# Pairing with a Strand Edge: Substitutions in a Minibinder for Ferrochelatase

The target is a ferrochelatase from Dictyobacter, possibly only one domain of it. Ferrochelatases insert iron into porphyrin to make heme. The site poses a mixed chemical problem. A target strand, S106 to M112, offers its backbone for pairing and nonpolar side chains for burial. On one side lies a greasy helix face of V93, A94, V97, P98 and A101. On the other are Y13, the charged R87 and R118, and the loop from S113 to Y116. A binder must satisfy all of these at once.

The effect of each substitution, like every structure described here, is computed by modelling and not measured; whether any of these designs really binds is unknown.

Target sequence: MANKHVGVMLMTYGSPATQEDIPAYIKNVYGGREPSEEVLTEFRRRYALIGGSPLIRITREQAQALEEELNTSSADGTTYHVTAGMRFSPPFVADMVPETASGAQSLVGIIMSPQYSRLL

Starting binder, 75 residues: MIITVNGVDQDVELIRDEDGNIIMSIVELDLTSDKEPPYLLQILAEGPDGLRVFVYEIYKNGDSYDVSEFTIDLN

Modelled complex:
């Protein structure tokens, strides 16, 4: 009997990695439409107030920690591979699914902080 | 919660805070199923104008998977 293998993807909305990524990120969220200068100015202002976005790094670190915990705590020989995927910024969910699901009997999607604002 | 996309129903587990806001949702897909694709994976995002559902359709392709995506606004 083969042990079960489970793929887990931590999924979030995404964020721009740097100030330079902001116009392309918002355009992606808008489905290809260019953001107005007013939207760009306000998003840049909010982004600067929080000191940039640590979201991508934090989500990757959470995925690594969860993978270690699940494999350490596994009582029945189940193994886990945990990845991070984003809707609107790299690493994209669609790109990460093949790696996460490879060799797995099940794929679990966990959406973290699933809220959006009127700006986006 | 049951979400229906293109006639396919999927149960999505929602976790809410004390004020009723969705803070996490969980979907589990059985990749050993003999049923015809697609498998559905979704991001449910709650905002001031309702729910947005970001849908991923997953198809087996040999030893790998192909994914397509689209968005549904629920108002």
């Amino acid at each position: 009997m083969a042990n079960k293998h489970v793929g887990v993807m931590l999924m979030t909305y995404g964020s721009p990695a740097t100030q330079e990524d902001i116009p392309a990120y918002i355009k992606n969220v808008y489905g290809g439409r260019e953001p107005s200068e007013e939207v760009l100015t306000e998003f840049r202002r909010r982004y600067a107030l929080i000191g940039g976005s640590p979201l991508i790094r934090i989500t990757r670190e959470q995925a690594q920690a969860l993978e270690e915990e699940l494999n350490t705590s596994s009582a029945d020989g189940t193994t886990y591979h945990v990845t991070a995927g984003m809707r609107f910024s790299p690493p994209f969910v669609a790109d990460m699914v093949p790696e996460t699901a490879s060799g797995a009997q099940s794929l679990v999607g966990i959406i973290m902080s699933p809220q959006y604002s009127r700006l986006l | 919660m049951i979400i229906t996309v293109n006639g396919v129903d999927q149960d999505v587990e929602l976790i809410r805070d004390e004020d009723g806001n969705i803070i996490m949702s969980i979907v589990e897909l059985d990749l050993t199923s003999d049923k015809e694709p697609p498998y559905l994976l979704q991001i449910l995002a709650e905002g001031p104008d309702g729910l947005r559902v970001f849908v991923y359709e997953i198809y087996k392709n040999g030893d790998s998977y192909d994914v397509s995506e689209f968005t549904i606004d629920l108002n």

In the modelled starting complex, binder strand 3 (I23 to L29) pairs with the target strand. Binder strands 4, 5 and 6 reach M11, Y13, R87 and the helix face, while the binder's loop residues P48 and D49 meet Y116 and R118. This design is the first running best.

## The paired strands and their rim

The first mutant carries E46D on binder strand 4, where E46 pairs backbone to backbone with the target's P114 and Y116. The E46D variant's engagement with the target likely remains steady, and the starting design stays the running best. D46 makes a backbone hydrogen bond to the target's Y13 instead. The acidic charge survives the shortening, which may be why little changes.

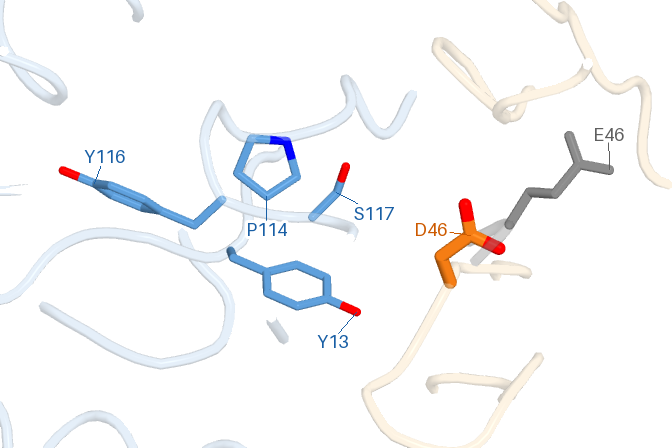
E46D in close-up, with the old side chain gray, the new one orange and the target's Y13, P114, Y116 and S117 blue. Dashes in these pictures mark polar contacts in a single prediction; the discussion ignores those that don't recur across predictions.

The next mutant combines N21L, I26S and E28D. In the binder, loop residue N21 only grazes the target's Q115, while I26 and E28 on strand 3 lie against I110 and V108. Upon these substitutions, the complex with the target is predicted to form less readily, so the starting design is kept. S26 and D28 still touch I110 and V108, but L21 finds no steady partner. Small, polar serine probably covers nonpolar I110 less well than isoleucine does, though the three changes cannot be separated.

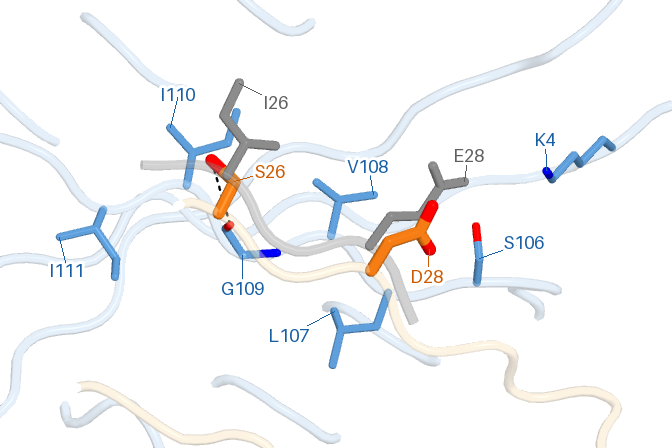
E28D and I26S beside the target's K4 and its strand from S106 to I111.

I26V, L31M and Y56V come together. The binder's I26 rests on the target's I110 and Y56 on V93; L31, in a loop, covers A101, A104, Q105, S106 and L107 and pairs through its backbone with Q105. It is binding to the target that is assessed for this triple variant, and the variant is predicted to bind about as strongly as the running best, which is unchanged. V26 and V56 keep their partners. M31 keeps the pairing and its contact with Q105, S106 and L107, but leaves A101 and A104. All three new side chains are nonpolar, a likely reason for the tolerance.

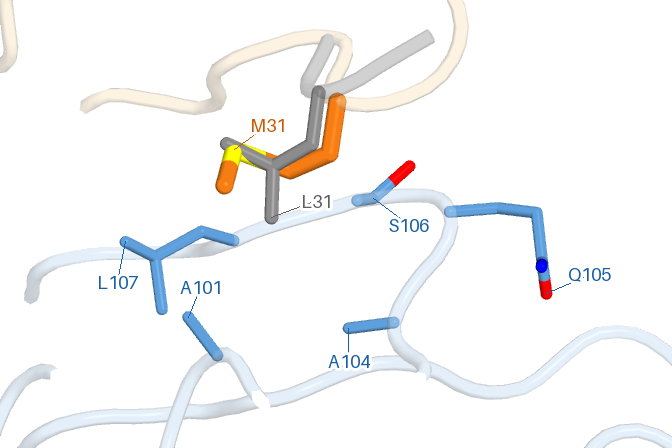
L31M near the target's A101, A104, Q105, S106 and L107.

N21S returns to the binder loop position that grazes Q115, now as a single change. If N21S is made, the binder is expected to bind the target equally well, and the starting design remains in place. S21 has no steady contact; a side chain that did so little before probably leaves little to lose.

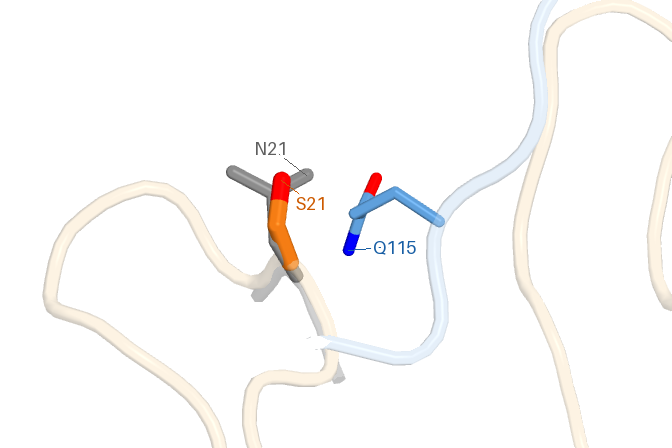
N21S and the target's Q115.

## The helix face and the R87 corner

E46A, I58K and Y65F are made together. The binder's E46 supplies the backbone pairing with P114 and Y116, I58 on strand 5 lies on the target's V97, and Y65 on strand 6 lies on A101. The engagement of this variant with the target likely fades, and the running best is still the starting design. A46 and K58 have no steady contact, F65 moves to V97 and P98, and the whole binder shifts on the target. A charged lysine suits the nonpolar surroundings of V97 poorly, a plausible but unisolated cause.

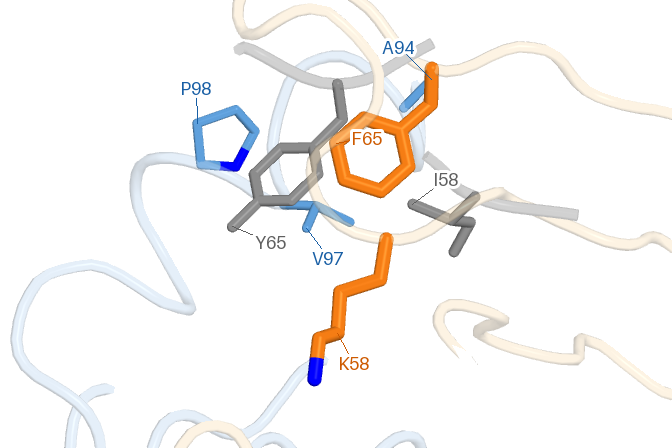
Y65F and I58K near the target's A94, V97 and P98, with the old binder laid onto the new pose.

I43F, Y65M and E69F follow. The binder's I43 on strand 4 touches the target's M11 and I111, Y65 touches A101, and E69 forms a salt bridge with R87. Upon these substitutions, the complex is predicted to form about as readily, and the starting design is retained. F43 spreads over M11, T12, Y13 and I111, and M65 reaches P98 and A101. F69 still lies against R87, but the salt bridge is gone. Broader nonpolar contact at 43 may offset that lost charge pairing.

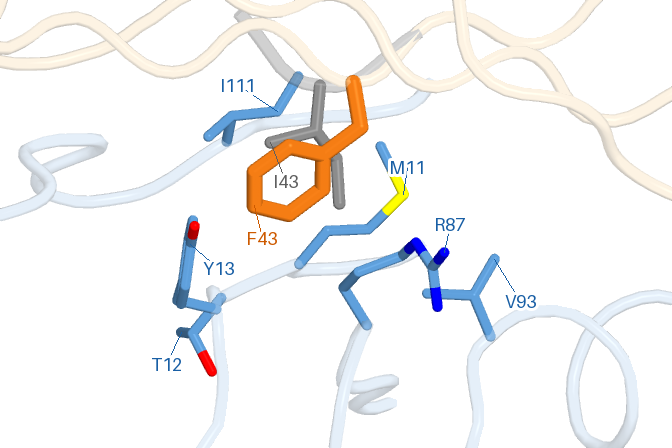
I43F among the target's M11, T12, Y13, R87, V93 and I111.

The next mutant has L29K, I43A and R52F. The binder's L29 pairs with and covers the target's L107, and I43 sits on M11 and I111. R52, on strand 5, hydrogen-bonds to Y13 and to the backbone of L120 and lies against Y116. It is again binding to the target that is assessed, and the variant is predicted to bind about as strongly as the running best, still the starting design. K29 keeps the backbone pairing, A43 keeps both partners, and F52 has no steady contact. The contacts do not explain why losing the R52 interactions costs so little.

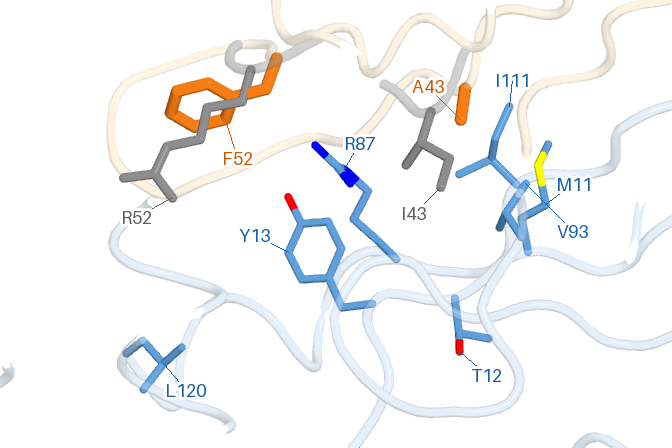
I43A and R52F near the target's M11, T12, Y13, R87, V93, I111 and L120.

## The strand centre and the loop edge

I26V is now tested alone, at the binder residue that rests on the target's I110. If I26V is made, the binder is expected to bind the target equally well, and the starting design is not displaced. V26 makes only light contact with V108, G109 and I110. Valine is smaller but equally nonpolar, which is probably enough here.

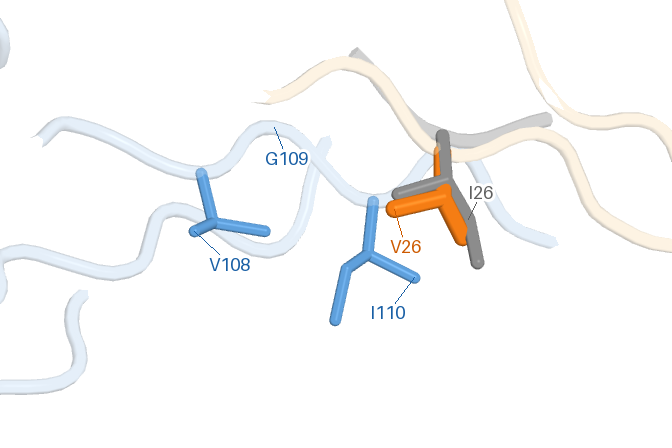
I26V beside the target's V108, G109 and I110.

T32S, P48G and R52A thin out the binder's edge. T32 lies on the target's Q105, P48 on Y116, S117 and R118, and R52 engages Y13, Y116 and L120. This variant's engagement with the target likely remains steady, so the running best does not change. S32 just brushes Q105, while G48 and A52 have no steady contact. The salt bridge to R118 passes from the binder's D49 to its E46; keeping an acid beside that arginine may help to compensate.

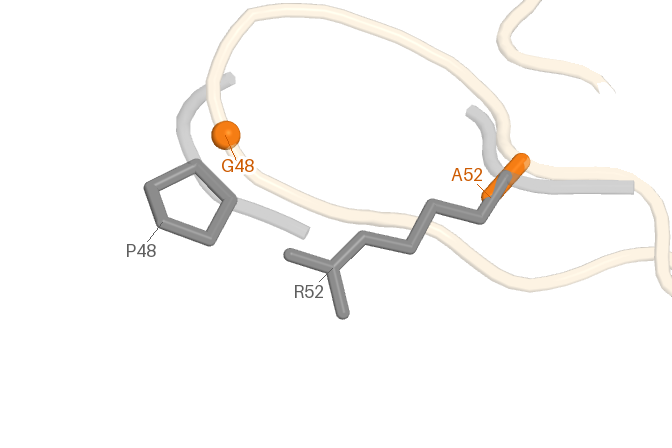
P48G and R52A, with the old binder laid onto the new pose and no target residue close enough to be drawn.

## From A101 along the helix to the strand

L31V, G50P and V67A are combined. The binder's L31 covers the target's A101 to L107 stretch, G50 makes a backbone hydrogen bond to Y116, and V67 on strand 6 touches A94 and V97. Upon these substitutions, the complex is predicted to form far less readily, and the starting design is kept. The model gives no trustworthy placement, so new contacts cannot be described. Lost nonpolar bulk at 31 and 67 could contribute, as could the rigid proline at 50; nothing here separates them.

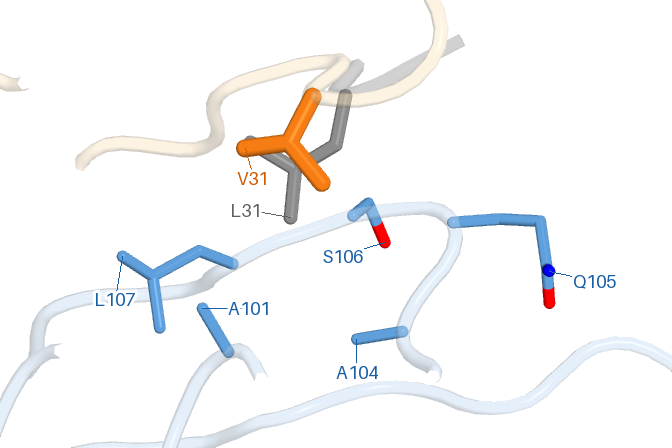
L31V and the target's A101, A104, Q105, S106 and L107.

V27G, I58M and V67P come next. The binder's V27 pairs backbone to backbone with the target's G109, I58 lies on V97, and V67 on A94 and V97. Binding to the target is assessed for the triple variant, which is predicted to bind less strongly than the running best, still the starting design. G27 keeps its pairing and M58 its contact, but P67 has no steady partner and the binder shifts. Lost nonpolar contact at 67 is a probable factor, not a proven one.

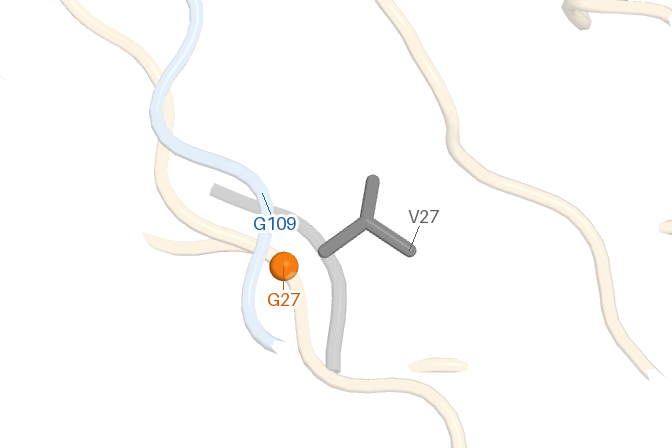
V27G and the target's G109.

M24F, D30S and A45P are made together. The binder's M24 lies on the target's I110, D30 grazes Q105, and A45 on strand 4 touches P114. If these are made, the binder is expected to bind the target about equally well, and the starting design holds its place. F24 lightly touches I110 to S113, S30 brushes Q105 and S106, and P45 has no steady contact. The binder's L41 and I43 leave M11 while L40 takes it up, a nonpolar exchange that may balance out.

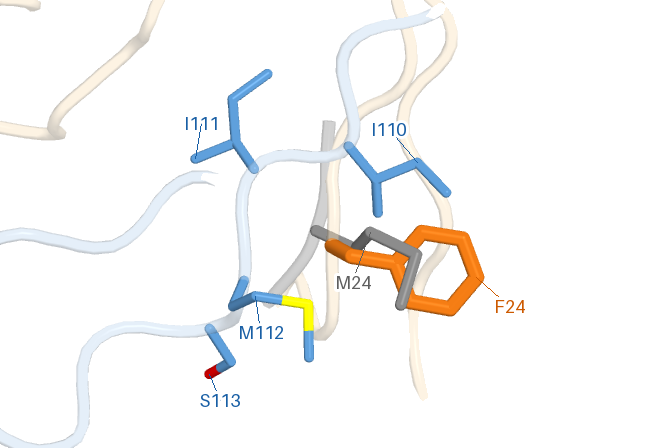
M24F near the target's I110, I111, M112 and S113.

## Around Y13

A45Q is a single substitution at the binder residue that touches P114. The A45Q variant's engagement with the target likely intensifies, by a plain margin, and this mutant becomes the running best. Q45 lies against the target's Y13, which the binder's I43 now reaches as well. The gain comes even though E46 loses its backbone pairing with P114 and Y116. Glutamine is longer than alanine and can probably cover more of the tyrosine.

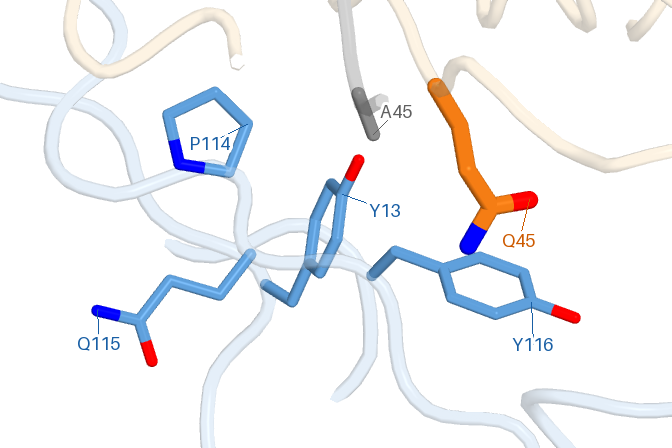
A45Q among the target's Y13, P114, Q115 and Y116.

F54Y is added to the A45Q design. The binder's F54, on strand 5, touches the target's Y13, R87 and F88. Upon F54Y, the complex is predicted to form about as readily, and the A45Q design is kept. Y54 holds all three partners. The aromatic ring is preserved, and the extra hydroxyl seems neither to help nor to harm.

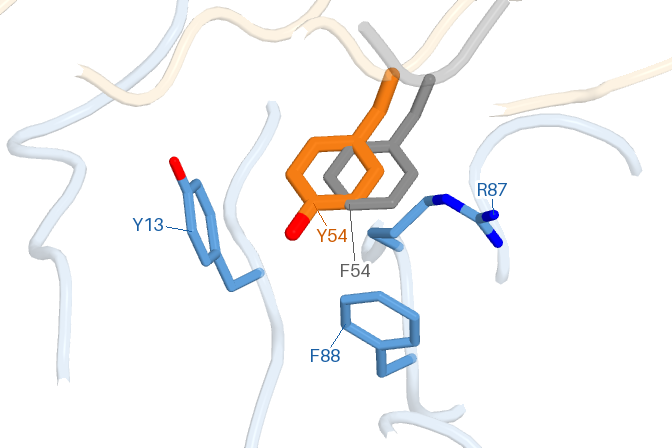
F54Y with the target's Y13, R87 and F88.

M24R, Q42V and I43M are also built on the A45Q design. There the binder's M24 lies on the target's I110, Q42 brushes M11 and I111, and I43 touches M11, Y13 and I111. Of this variant's binding to the target, the prediction is that it is plainly stronger than the running best, so all three substitutions are carried forward. R24 lies against M112, V42 brushes the same residues as before, and M43 spans M11, T12, Y13, R87 and I111. Long, flexible methionine probably covers more surface, but the gain belongs to the set.

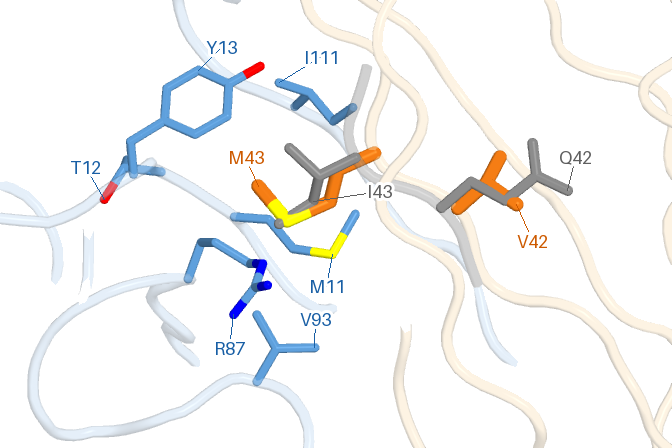
I43M and Q42V near the target's M11, T12, Y13, R87, V93 and I111.

## The loop at Y116 and its neighbours

L44I, E46Q and G47K alter the binder where strand 4 runs into a loop. L44 makes a backbone hydrogen bond to the target's Y13, E46 lightly touches P114, Q115 and Y116, and G47 grazes Y116. If these are made, the binder is expected to bind the target equally well, and the running best is unchanged. I44 keeps its hydrogen bond; Q46 and K47 have no steady contact. The side chains at 46 and 47 contributed little before, which may explain the tolerance.

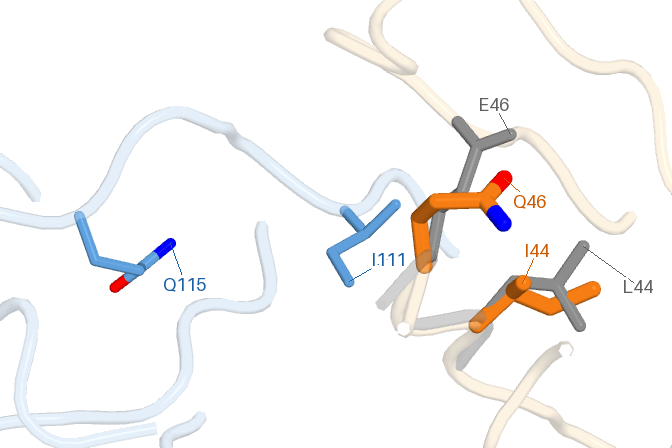
L44I and E46Q near the target's I111 and Q115.

M43I, Q45A and E69D are combined. The binder's M43 spans M11 to Y13, R87 and I111 of the target, Q45 touches Y13 and Y116, and E69 holds the salt bridge with R87. This variant's engagement with the target likely fades, so the running best is retained. I43 touches only M11 and I111, and A45 grazes Y13, while D69 keeps its salt bridge. The shorter side chains at 43 and 45 probably leave Y13 less covered.

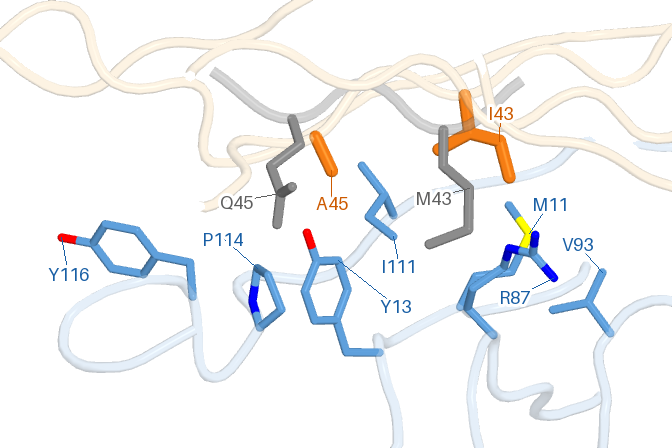
M43I and Q45A near the target's M11, Y13, R87, V93, I111, P114 and Y116.

F54Y is tried again, now on the design carrying M43 and Q45. F54 has the same partners, the target's Y13, R87 and F88. Upon F54Y, the complex is once more predicted to form about as readily, and the running best stands. Y54 keeps all three contacts, again probably because the ring is retained.

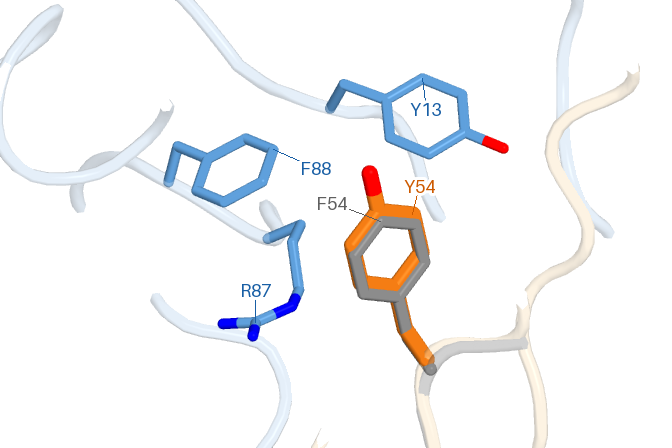
F54Y, on the later design, with the target's Y13, R87 and F88.

L31P, L41A and Q45S are made together. The binder's L31 covers A101 to L107, L41 lies on M11, and Q45 touches Y13 and Y116. The variant is predicted to bind the target far less strongly than the running best, which is kept. No dependable placement emerges, so its contacts stay unknown. Each new side chain is smaller than the old one, and the lost coverage may matter, but no single change can be blamed.

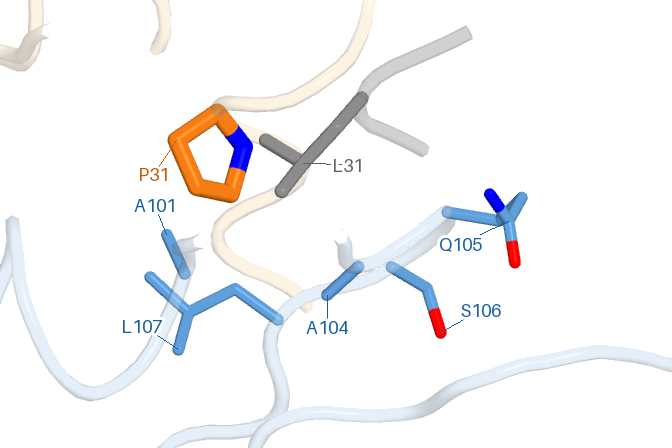
L31P near the target's A101, A104, Q105, S106 and L107, with the variant laid onto the earlier design's pose.

The overall best is therefore the design carrying M24R, Q42V, I43M and A45Q, predicted to bind far better than the starting design.

Final binder: MIITVNGVDQDVELIRDEDGNIIRSIVELDLTSDKEPPYLLVMLQEGPDGLRVFVYEIYKNGDSYDVSEFTIDLN

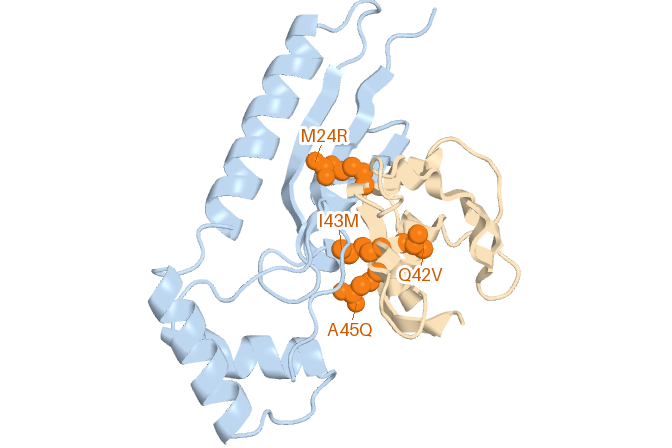
The whole final complex, with the target pale blue, the binder pale orange and the side chains that differ from the start shown as orange spheres.

## What this target wants from a binder

The predictions favor a binder strand that pairs with the target's L107 to I111, as binder residues 25, 27 and 29 do. At position 26 a nonpolar side chain is favored: valine serves about as well as isoleucine, while serine appears only in a weaker combination.

Y13 asks for reach. At position 45, glutamine is the clearest lesson, since it improves the prediction alone, and both later mutants that shorten it fare worse, though in company. Methionine at 43 belongs to the best set, yet phenylalanine and alanine are tolerated in other combinations, so its own share is unsettled. At 54 an aromatic ring suffices, with or without a hydroxyl.

Toward the helix face, nonpolar side chains at 31, 58 and 67 look prudent. Methionine is tolerated at 31, whereas valine and proline there occur only in badly weakened combinations. Lysine at 58 and alanine or proline at 67 also appear only in losing sets. An acid at 69 can pair with R87, but a mutant without it holds its ground.

Positions 21, 46, 47, 48 and 52 look more permissive. The predictions advise against placing prolines in or beside the paired segments without a test, against charge facing V97, and against trimming several contact residues at once.